Target, a putative DnaT-like domain-containing protein from Pseudomonadota: MSLDVETGTGSATAESYASVADADTRLSALGLTNWATLSTAEKEEALRRATVHMIRAYRNRWRGTRINSTQALDWPRYEVCVDGYPVDSDIVPADIRNACIDLALKAAAGDLAPDIERAVIREKVGPIETEYSAHAHQATQYRAIDMMLAPYLKGSSAMMRLVRA

Starting nanobody: QVQLQESGGGLVQAGGSLRLSCAVSGSVSGIFFTDWYRQAPGKQRELVASLFMTWYSEYADSVKGRFTITRDNAKNTVYLQMNSLKPEDTAVYYCHADVDTSGRNDDSEDYWGQGTQVTVSS

This is the structural model for those sequences.
């Protein structure tokens, strides 16, 4: 009934990285008045949609590992470092929460590409295609969100540190 | 070793109904997405319906209101109820599941069924 928010416990039933209260606070601070006109039910649906969008887009791309095998969402995680600092394994990082909130606003405004529109990538073996993947990432439709999340994804800032020598 | 087996395809008159089934077998501890795709001849495969866990579903605009995805957890079976079928729904329908088989809390893997033909005649 009410939105089930992941708070860092590795919940088996969580539906969202962010609460309605968190979204209200962030989006009000940004002066985004369309969010405030929504009912609680509409806000909750937008947050669920944003969360599922993130899971389909980023599952298998996050650093570290989920803290347990029954965890519904991709966060919290073990063994994540961002810019050389460990990320606690009992939180949803602020960047993850804020990406969810920003995507929820887009979903509520009708600007979020539907979760079910997925690019099918035919690049497995050059000109001969044999396989499609449901995990194929949608093209980076939301550059700012991708940049916010990049430090948490495999093959990003750690790569830069290794090459620095 | 996860296997997906579709059934329930066939020939049906426009306006009719079919229910597709996708049985998921093997050692399955976590199913995150359960999806139905379809591919008409000469076209790219498209996502038709998606179910995240047990509680969030979405549908392509072309089937919204006519198709319903559900899951029977006791049987590890996913269904696509297709009502008010139209000739443009003619395609091979594939089930897909995003499944945790590693036991390491890290990754999930794609599994696909072989497809089942649905043909809607006018």
């Amino acid at each position: 009934m009410s939105l089930d928010v992941e708070t860092g416990t590795g919940s088996a039933t969580a539906e969202s990285y962010a609460s309605v209260a968190d979204a209200d606070t962030r989006l009000s601070a940004l002066g985004l008045t369309n969010w405030a006109t929504l009912s609680t039910a509409e806000k909750e649906e937008a947050l669920r949609r944003a969360t599922v969008h993130m899971i389909r887009a980023y599952r298998n791309r996050w650093r570290g590992t989920r803290i347990n095998s029954t965890q519904a969402l991709d966060w919290p995680r073990y063994e994540v470092c961002v810019d050389g600092y460990p990320v606690d394994s009992d939180i949803v990082p602020a960047d993850i929460r804020n990406a969810c909130i920003d995507l929820a606003l887009k979903a509520a405004a009708g600007d979020l590409a539907p979760d079910i529109e997925r690019a099918v990538i035919r690049e497995k073996v050059g000109p001969i295609e044999t396989e499609y993947s449901a995990h194929a990432h949608q093209a980076t439709q939301y550059r700012a969100i991708d940049m916010m999340l990049a430090p948490y994804l495999k093959g990003s800032s750690a790569m830069m540190r290794l090459v620095r020598a | 070793q996860v296997q997906l087996q579709e059934s329930g395809g066939g020939l049906v008159q426009a306006g009719g109904s079919l229910r597709l089934s996708c049985a998921v077998s093997g050692s399955v501890s976590g199913i995150f997405f359960t999806d139905w795709y379809r591919q008409a001849p000469g076209k790219q495969r498209e996502l038709v319906a998606s179910l995240f866990m047990t509680w969030y579903s979405e549908y392509a605009d072309s089937v919204k209101g006519r198709f319903t995805i559900t899951r029977d957890n006791a049987k590890n079976t996913v269904y696509l109820q297709m009502n008010s079928l139209k000739p443009e729904d003619t395609a091979v329908y594939y089930c897909h599941a995003d499944v945790d088989t590693s036991g390491r809390n890290d990754d999930s893997e794609d599994y696909w069924g072989q497809g089942t033909q649905v043909t809607v005649s006018s």

The target site has a helical face, where V52 and I55 lie among R48, R49 and R56, bordered by loops carrying E15, R59, N60, T65, R66, A72 and R77. It offers a small hydrophobic patch amid much positive charge.

All structures here are predictions, and every binding change comes from a computational model judging them, with nothing measured. Each candidate is compared with the parent sequence, the best design so far. Replacements are always in the nanobody, which is numbered sequentially rather than by an antibody scheme.

## Candidate 1

What follows from F32->H in CDR1 and Y56->I in CDR2? F32 rests against target R59 and R66, and Y56 against target R49 and V52.

Result: Predicted binding is much weaker, and no reliable pose emerges. Losing broad aromatic surfaces may be responsible, but the two effects cannot be separated.

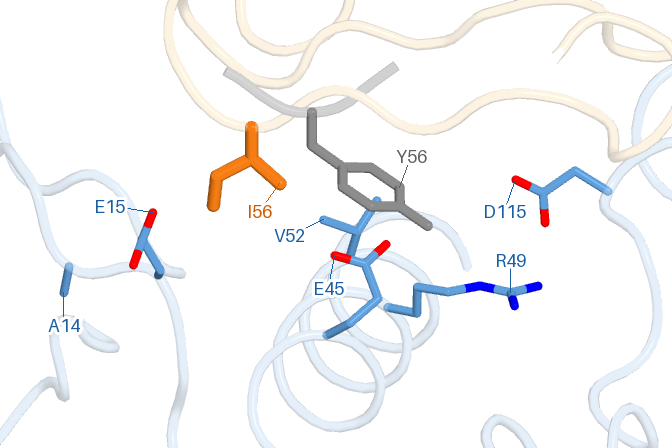
Y56->I near target R49 and V52, with the old side chain gray, the new one orange and target residues blue. The close-ups each come from a single predicted structure, whose polar contacts are dashed; the text counts only contacts that most of the models share.

## Candidate 2

How do F52->Y in CDR2 and D107->Y in CDR3 fare? F52 covers target V52 and I55, while D107 only grazes target N60 and K154.

Result: The pair is favored by the calculation and becomes the parent sequence. Y52 keeps the hydrophobic contacts and adds a hydrogen bond to the backbone of target A72. Y107 lies against target N60, and the binder's D98 gains a salt bridge to target R59. Either tyrosine could be helping.

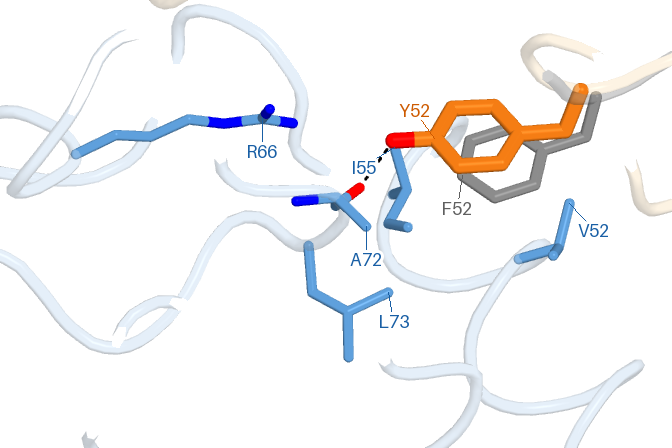
F52->Y beside target V52, I55 and A72.

## Candidate 3

What is the effect of F33->Y and D35->E in CDR1, with Y56->F? F33 contacts target V52, I55 and R56, D35 pairs with that arginine, and Y56 lies along target R48, R49 and V52.

Result: This candidate ranks lower. E35 and F56 preserve their contacts, while Y33 hydrogen-bonds to the backbone of target V52 but leaves I55. The pose shifts, and CDR3 loses bonds to target S69 and R77, which may outweigh the new one.

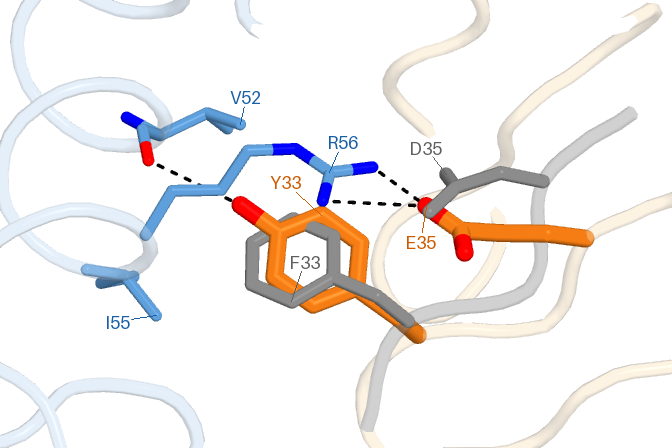
F33->Y and D35->E with target V52, I55 and R56.

## Candidate 4

How does CDR3 respond to D98->M, N105->D and S108->D? D98 pairs with target R59, N105 hydrogen-bonds to target R66, S69 and Q71, and the S108 backbone bonds to target N60.

Result: The calculation disfavors the set. In a shifted pose, M98 only brushes target R59, and neither new aspartate holds a steady contact. Added negative charge apparently cannot substitute for well-placed polar bonds, even on this basic surface.

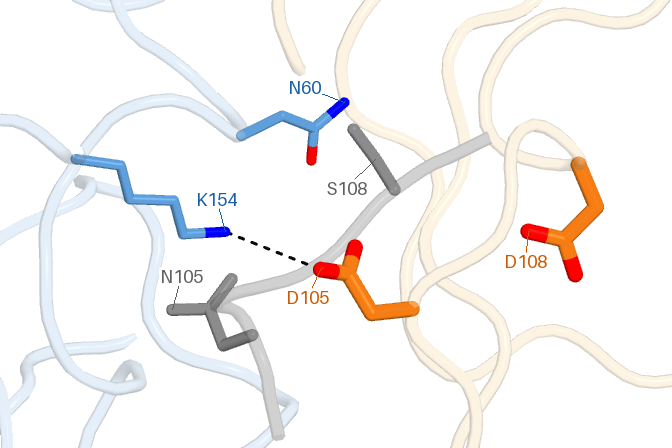
N105->D and S108->D with target N60 and K154, the old binder overlaid on the new pose.

## Candidate 5

What happens with Y52->V and W55->T in CDR2? Y52 touches target V52, I55 and A72, and W55 leans on target E15.

Result: The candidate comes out far behind in the prediction. The new valine reaches only target V52, and T55 has no lasting partner. The pose moves, loosening the binder's F33 and Y56 too. The smaller side chains probably leave the face poorly filled.

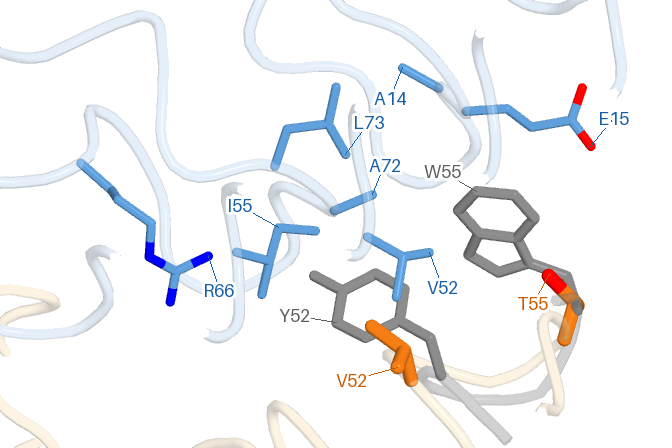
Y52->V and W55->T near target E15, V52, I55 and A72.

## Candidate 6

Where do F32->W, F33->E and, in CDR2, E58->D lead? F32 now only skims target R66, F33 covers target V52, I55 and R56, and E58 forms a salt bridge with target R49.

Result: They rank far lower, without a trustworthy pose. Placing a charge against the hydrophobic patch is a plausible cause, though the bulkier W32 or shorter D58 could contribute.

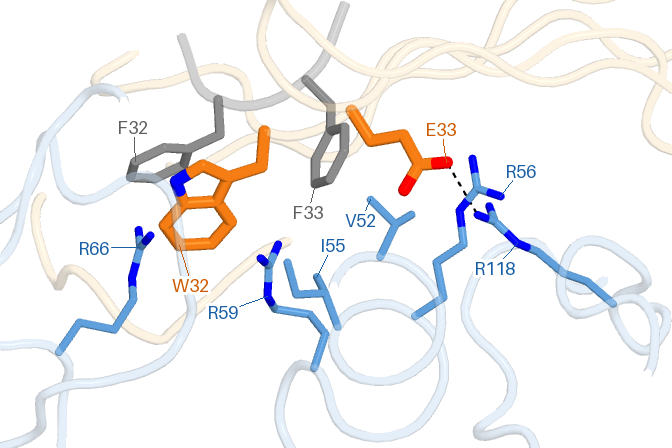
F33->E and F32->W near target V52, I55, R56 and R66.

## Candidate 7

What do Y56->L and, in CDR3, D106->E do? Y56 spans target R48, R49 and V52, while D106 touches target T65 and R66 and pairs with R77.

Result: Predicted binding is weaker. E106 forms salt bridges with target R66 and R77, but L56 misses target R49, and the shifted pose breaks the link between binder D98 and target R59. Leucine may cover the arginine side chains less well than a flat ring.

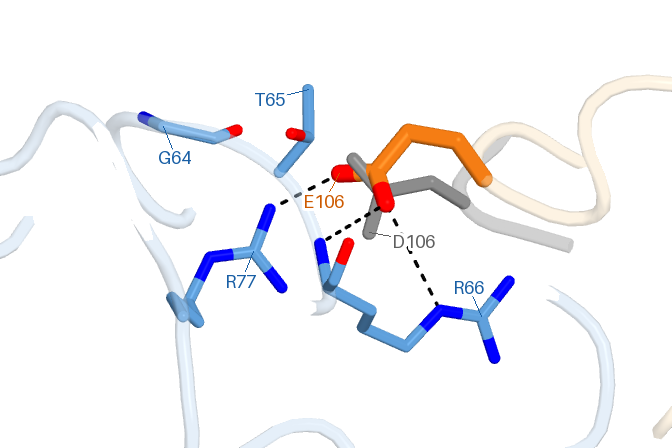
D106->E among target T65, R66 and R77.

## Candidate 8

How does Y56->F fare with D98->R and D110->Y in CDR3? Y56 sits on target R48, R49 and V52, D98 pairs with target R59, and D110 hardly reaches that arginine.

Result: The combination is disfavored by the calculation, and the pose shifts. F56 keeps the same partners, and Y110 makes only glancing contacts. R98 bonds to the backbone of target R59, but trading a salt bridge for neighboring positive charges is likely costly.

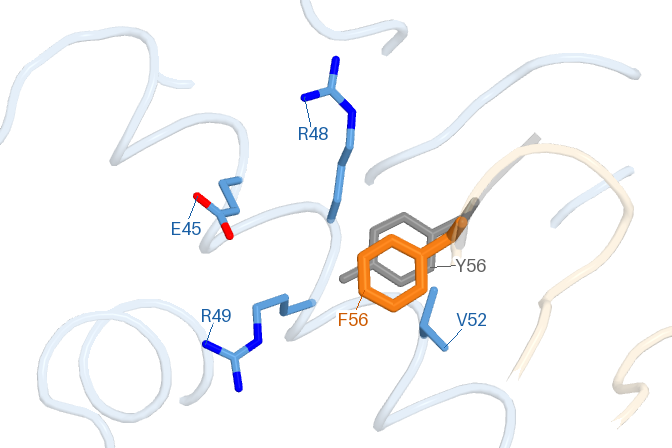
Y56->F with target E45, R48, R49 and V52.

## Candidate 9

What about Y56->F with D98->N and N105->G? The old residues contact, respectively, the target's helical face, its R59, and its loop from R66 to Q71.

Result: This set comes out behind in the prediction. F56 again preserves the packing, but N98 has no steady contact and G105 keeps only a backbone bond to target R66. The lost CDR3 interactions seem the likelier cause.

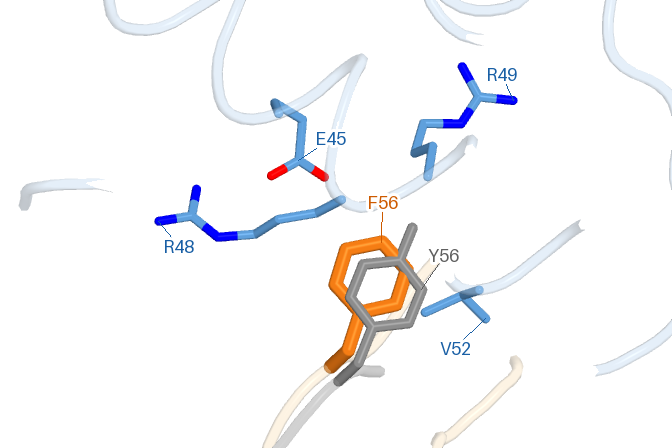
Y56->F beside target R48, R49 and V52.

## Candidate 10

What comes of F32->L and F33->H? F32 lightly touches target R66, and F33 lies over target V52, I55 and R56.

Result: The calculation strongly disfavors the pair and finds no dependable pose. Polar histidine may suit the hydrophobic patch poorly, although position 32 also changes, as in both earlier cases without a clear pose.

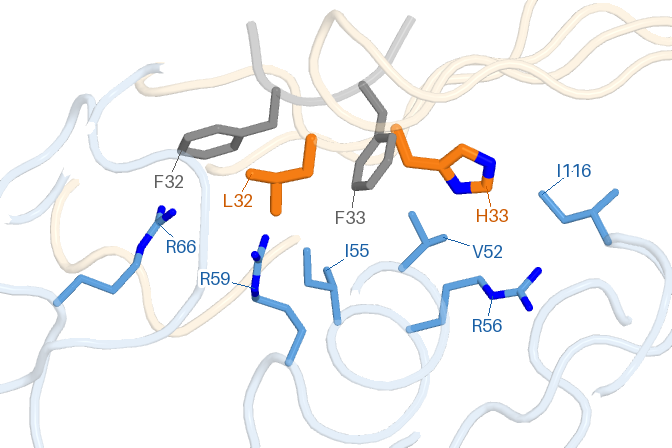
F33->H and F32->L near target V52, I55, R56 and R66.

## Candidate 11

How do G30->K in CDR1, M53->L in CDR2 and Y56->F fare together? G30 has no steady partner, M53 grazes target Q71 and A72, and Y56 covers target R48, R49 and V52.

Result: Predicted binding is stronger, and all three pass into the parent sequence. L53 settles against target A72, F56 retains its contacts, and K30 sits near the like-charged target R66. Leucine's closer fit is a plausible, though unisolated, source of the gain.

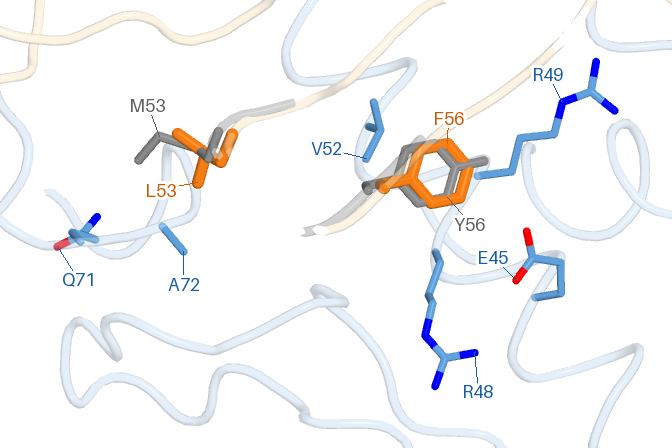
Y56->F and M53->L with target R48, R49, V52 and A72.

## Candidate 12

What follows from K30->H and D106->E? K30 is close to target R66, and D106 engages target T65, R66 and R77.

Result: The ranking is about level, so the parent sequence stays. H30 brushes target S69 and T70, and E106 keeps only target T65. As the pose shifts, binder D100 gains a salt bridge to target R66, perhaps offsetting the losses.

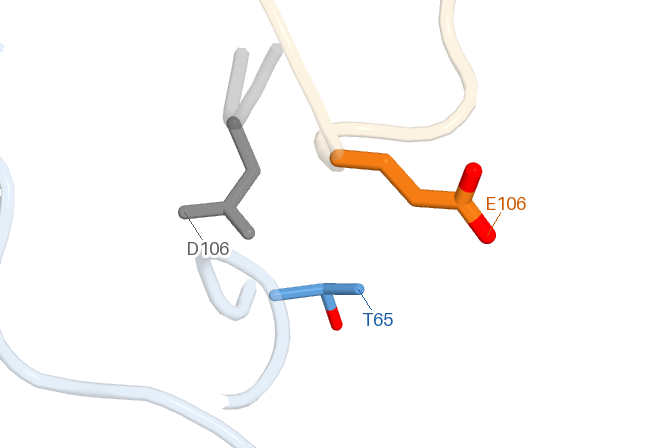
D106->E by target T65, the old binder overlaid on the new pose.

## Candidate 13

What is the effect of K30->N, F56->L and N105->G? K30 neighbors target R66, F56 spans target R48, R49 and V52, and N105 hydrogen-bonds to target R66, N68, S69 and Q71.

Result: The candidate ranks much lower. In a shifted pose, N30 has no steady partner, L56 retains only target V52, and G105 scarcely reaches target R66. Weakening two separate anchors probably explains the drop.

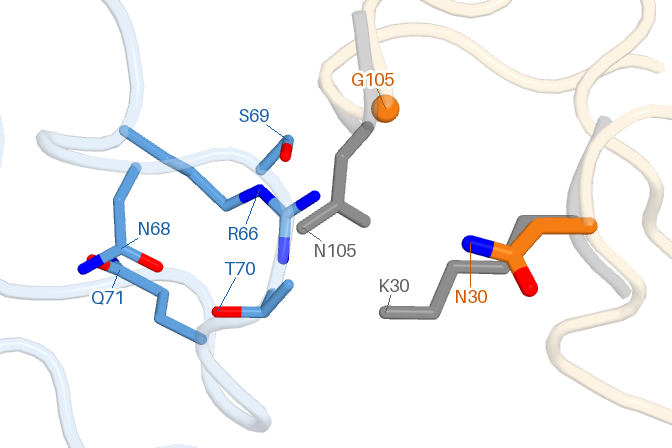
N105->G and K30->N by the target loop from R66 to Q71.

## Candidate 14

And K30->N with F56->Y? K30 lies near target R66, and F56 on target R48, R49 and V52.

Result: Predicted binding is essentially unchanged, and the parent sequence is kept. N30 makes no steady contact, and Y56 packs as F56 does. This suggests that either ring serves, and points to L53 as the useful part of candidate 11.

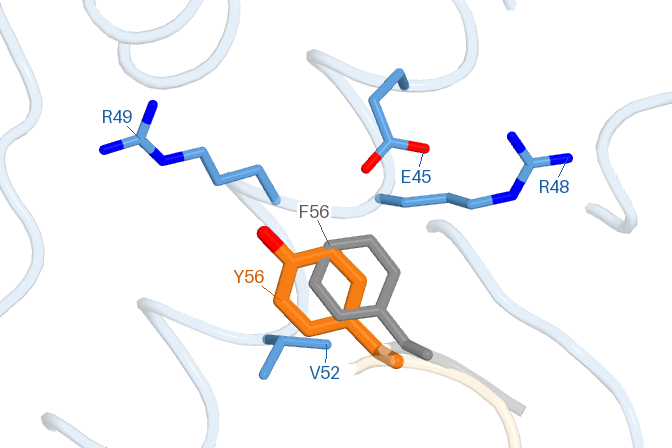
F56->Y with target R48, R49 and V52.

## Candidate 15

What do D100->Q and S108->T do in CDR3? D100 has no steady contact, and S108 bonds through its backbone to target N60.

Result: The pair comes out ahead in the prediction and is carried forward. Q100 hydrogen-bonds to target R66, and T108 adds a second bond to target N60. The pose shifts, bringing binder W55 onto target V52 and separating K30 from target R66, while N105 loses two hydrogen bonds. The gains presumably outweigh that loss, but neither replacement can be credited alone.

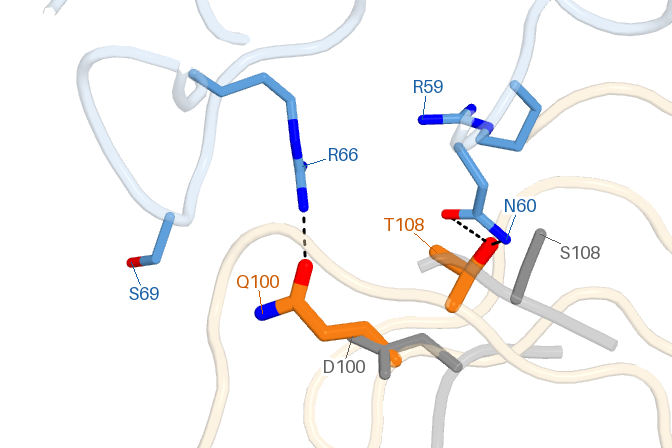
S108->T and D100->Q with target R59, N60 and R66.

## What the target wants

The best design is candidate 15, which ranks far above the start and has a confidently predicted interface. It carries G30->K, F52->Y, M53->L, Y56->F, D100->Q, D107->Y and S108->T.

Final sequence: QVQLQESGGGLVQAGGSLRLSCAVSGSVSKIFFTDWYRQAPGKQRELVASLYLTWFSEYADSVKGRFTITRDNAKNTVYLQMNSLKPEDTAVYYCHADVQTSGRNDYTEDYWGQGTQVTVSS

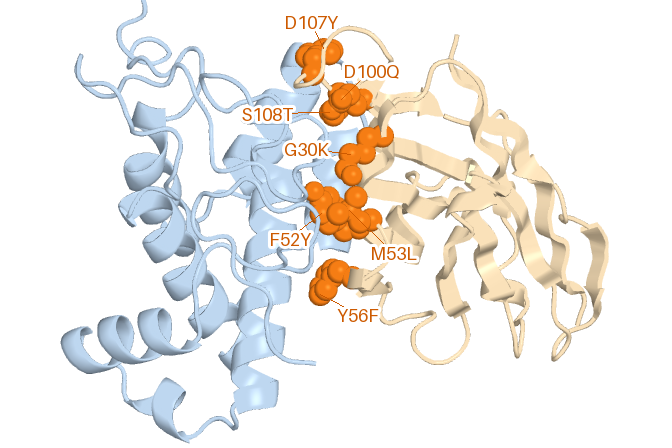
The final complex, with the target pale blue, the binder pale orange and side chains differing from the start as orange spheres.

Because replacements come in groups, preferences at single positions are inferences. The predictions favor aromatic cover over target V52, I55 and the surrounding arginines, supplied by binder F32, F33, Y52, W55 and either F or Y at 56. Binder L53 and the Y52 hydroxyl suit the edge at target A72.

Around that core, the favored design places acids at specific arginines: binder D35 at target R56, E58 at R49, D98 at R59, and D106 at R66 and R77. Binder Q100 and N105 hydrogen-bond to target R66, while Y107 and T108 meet target N60. Binder position 30 appears tolerant.

The predictions disfavor sets that shrink the CDR2 aromatics, replace F32 or F33, remove the acid at 98, or exchange N105 for glycine or aspartate.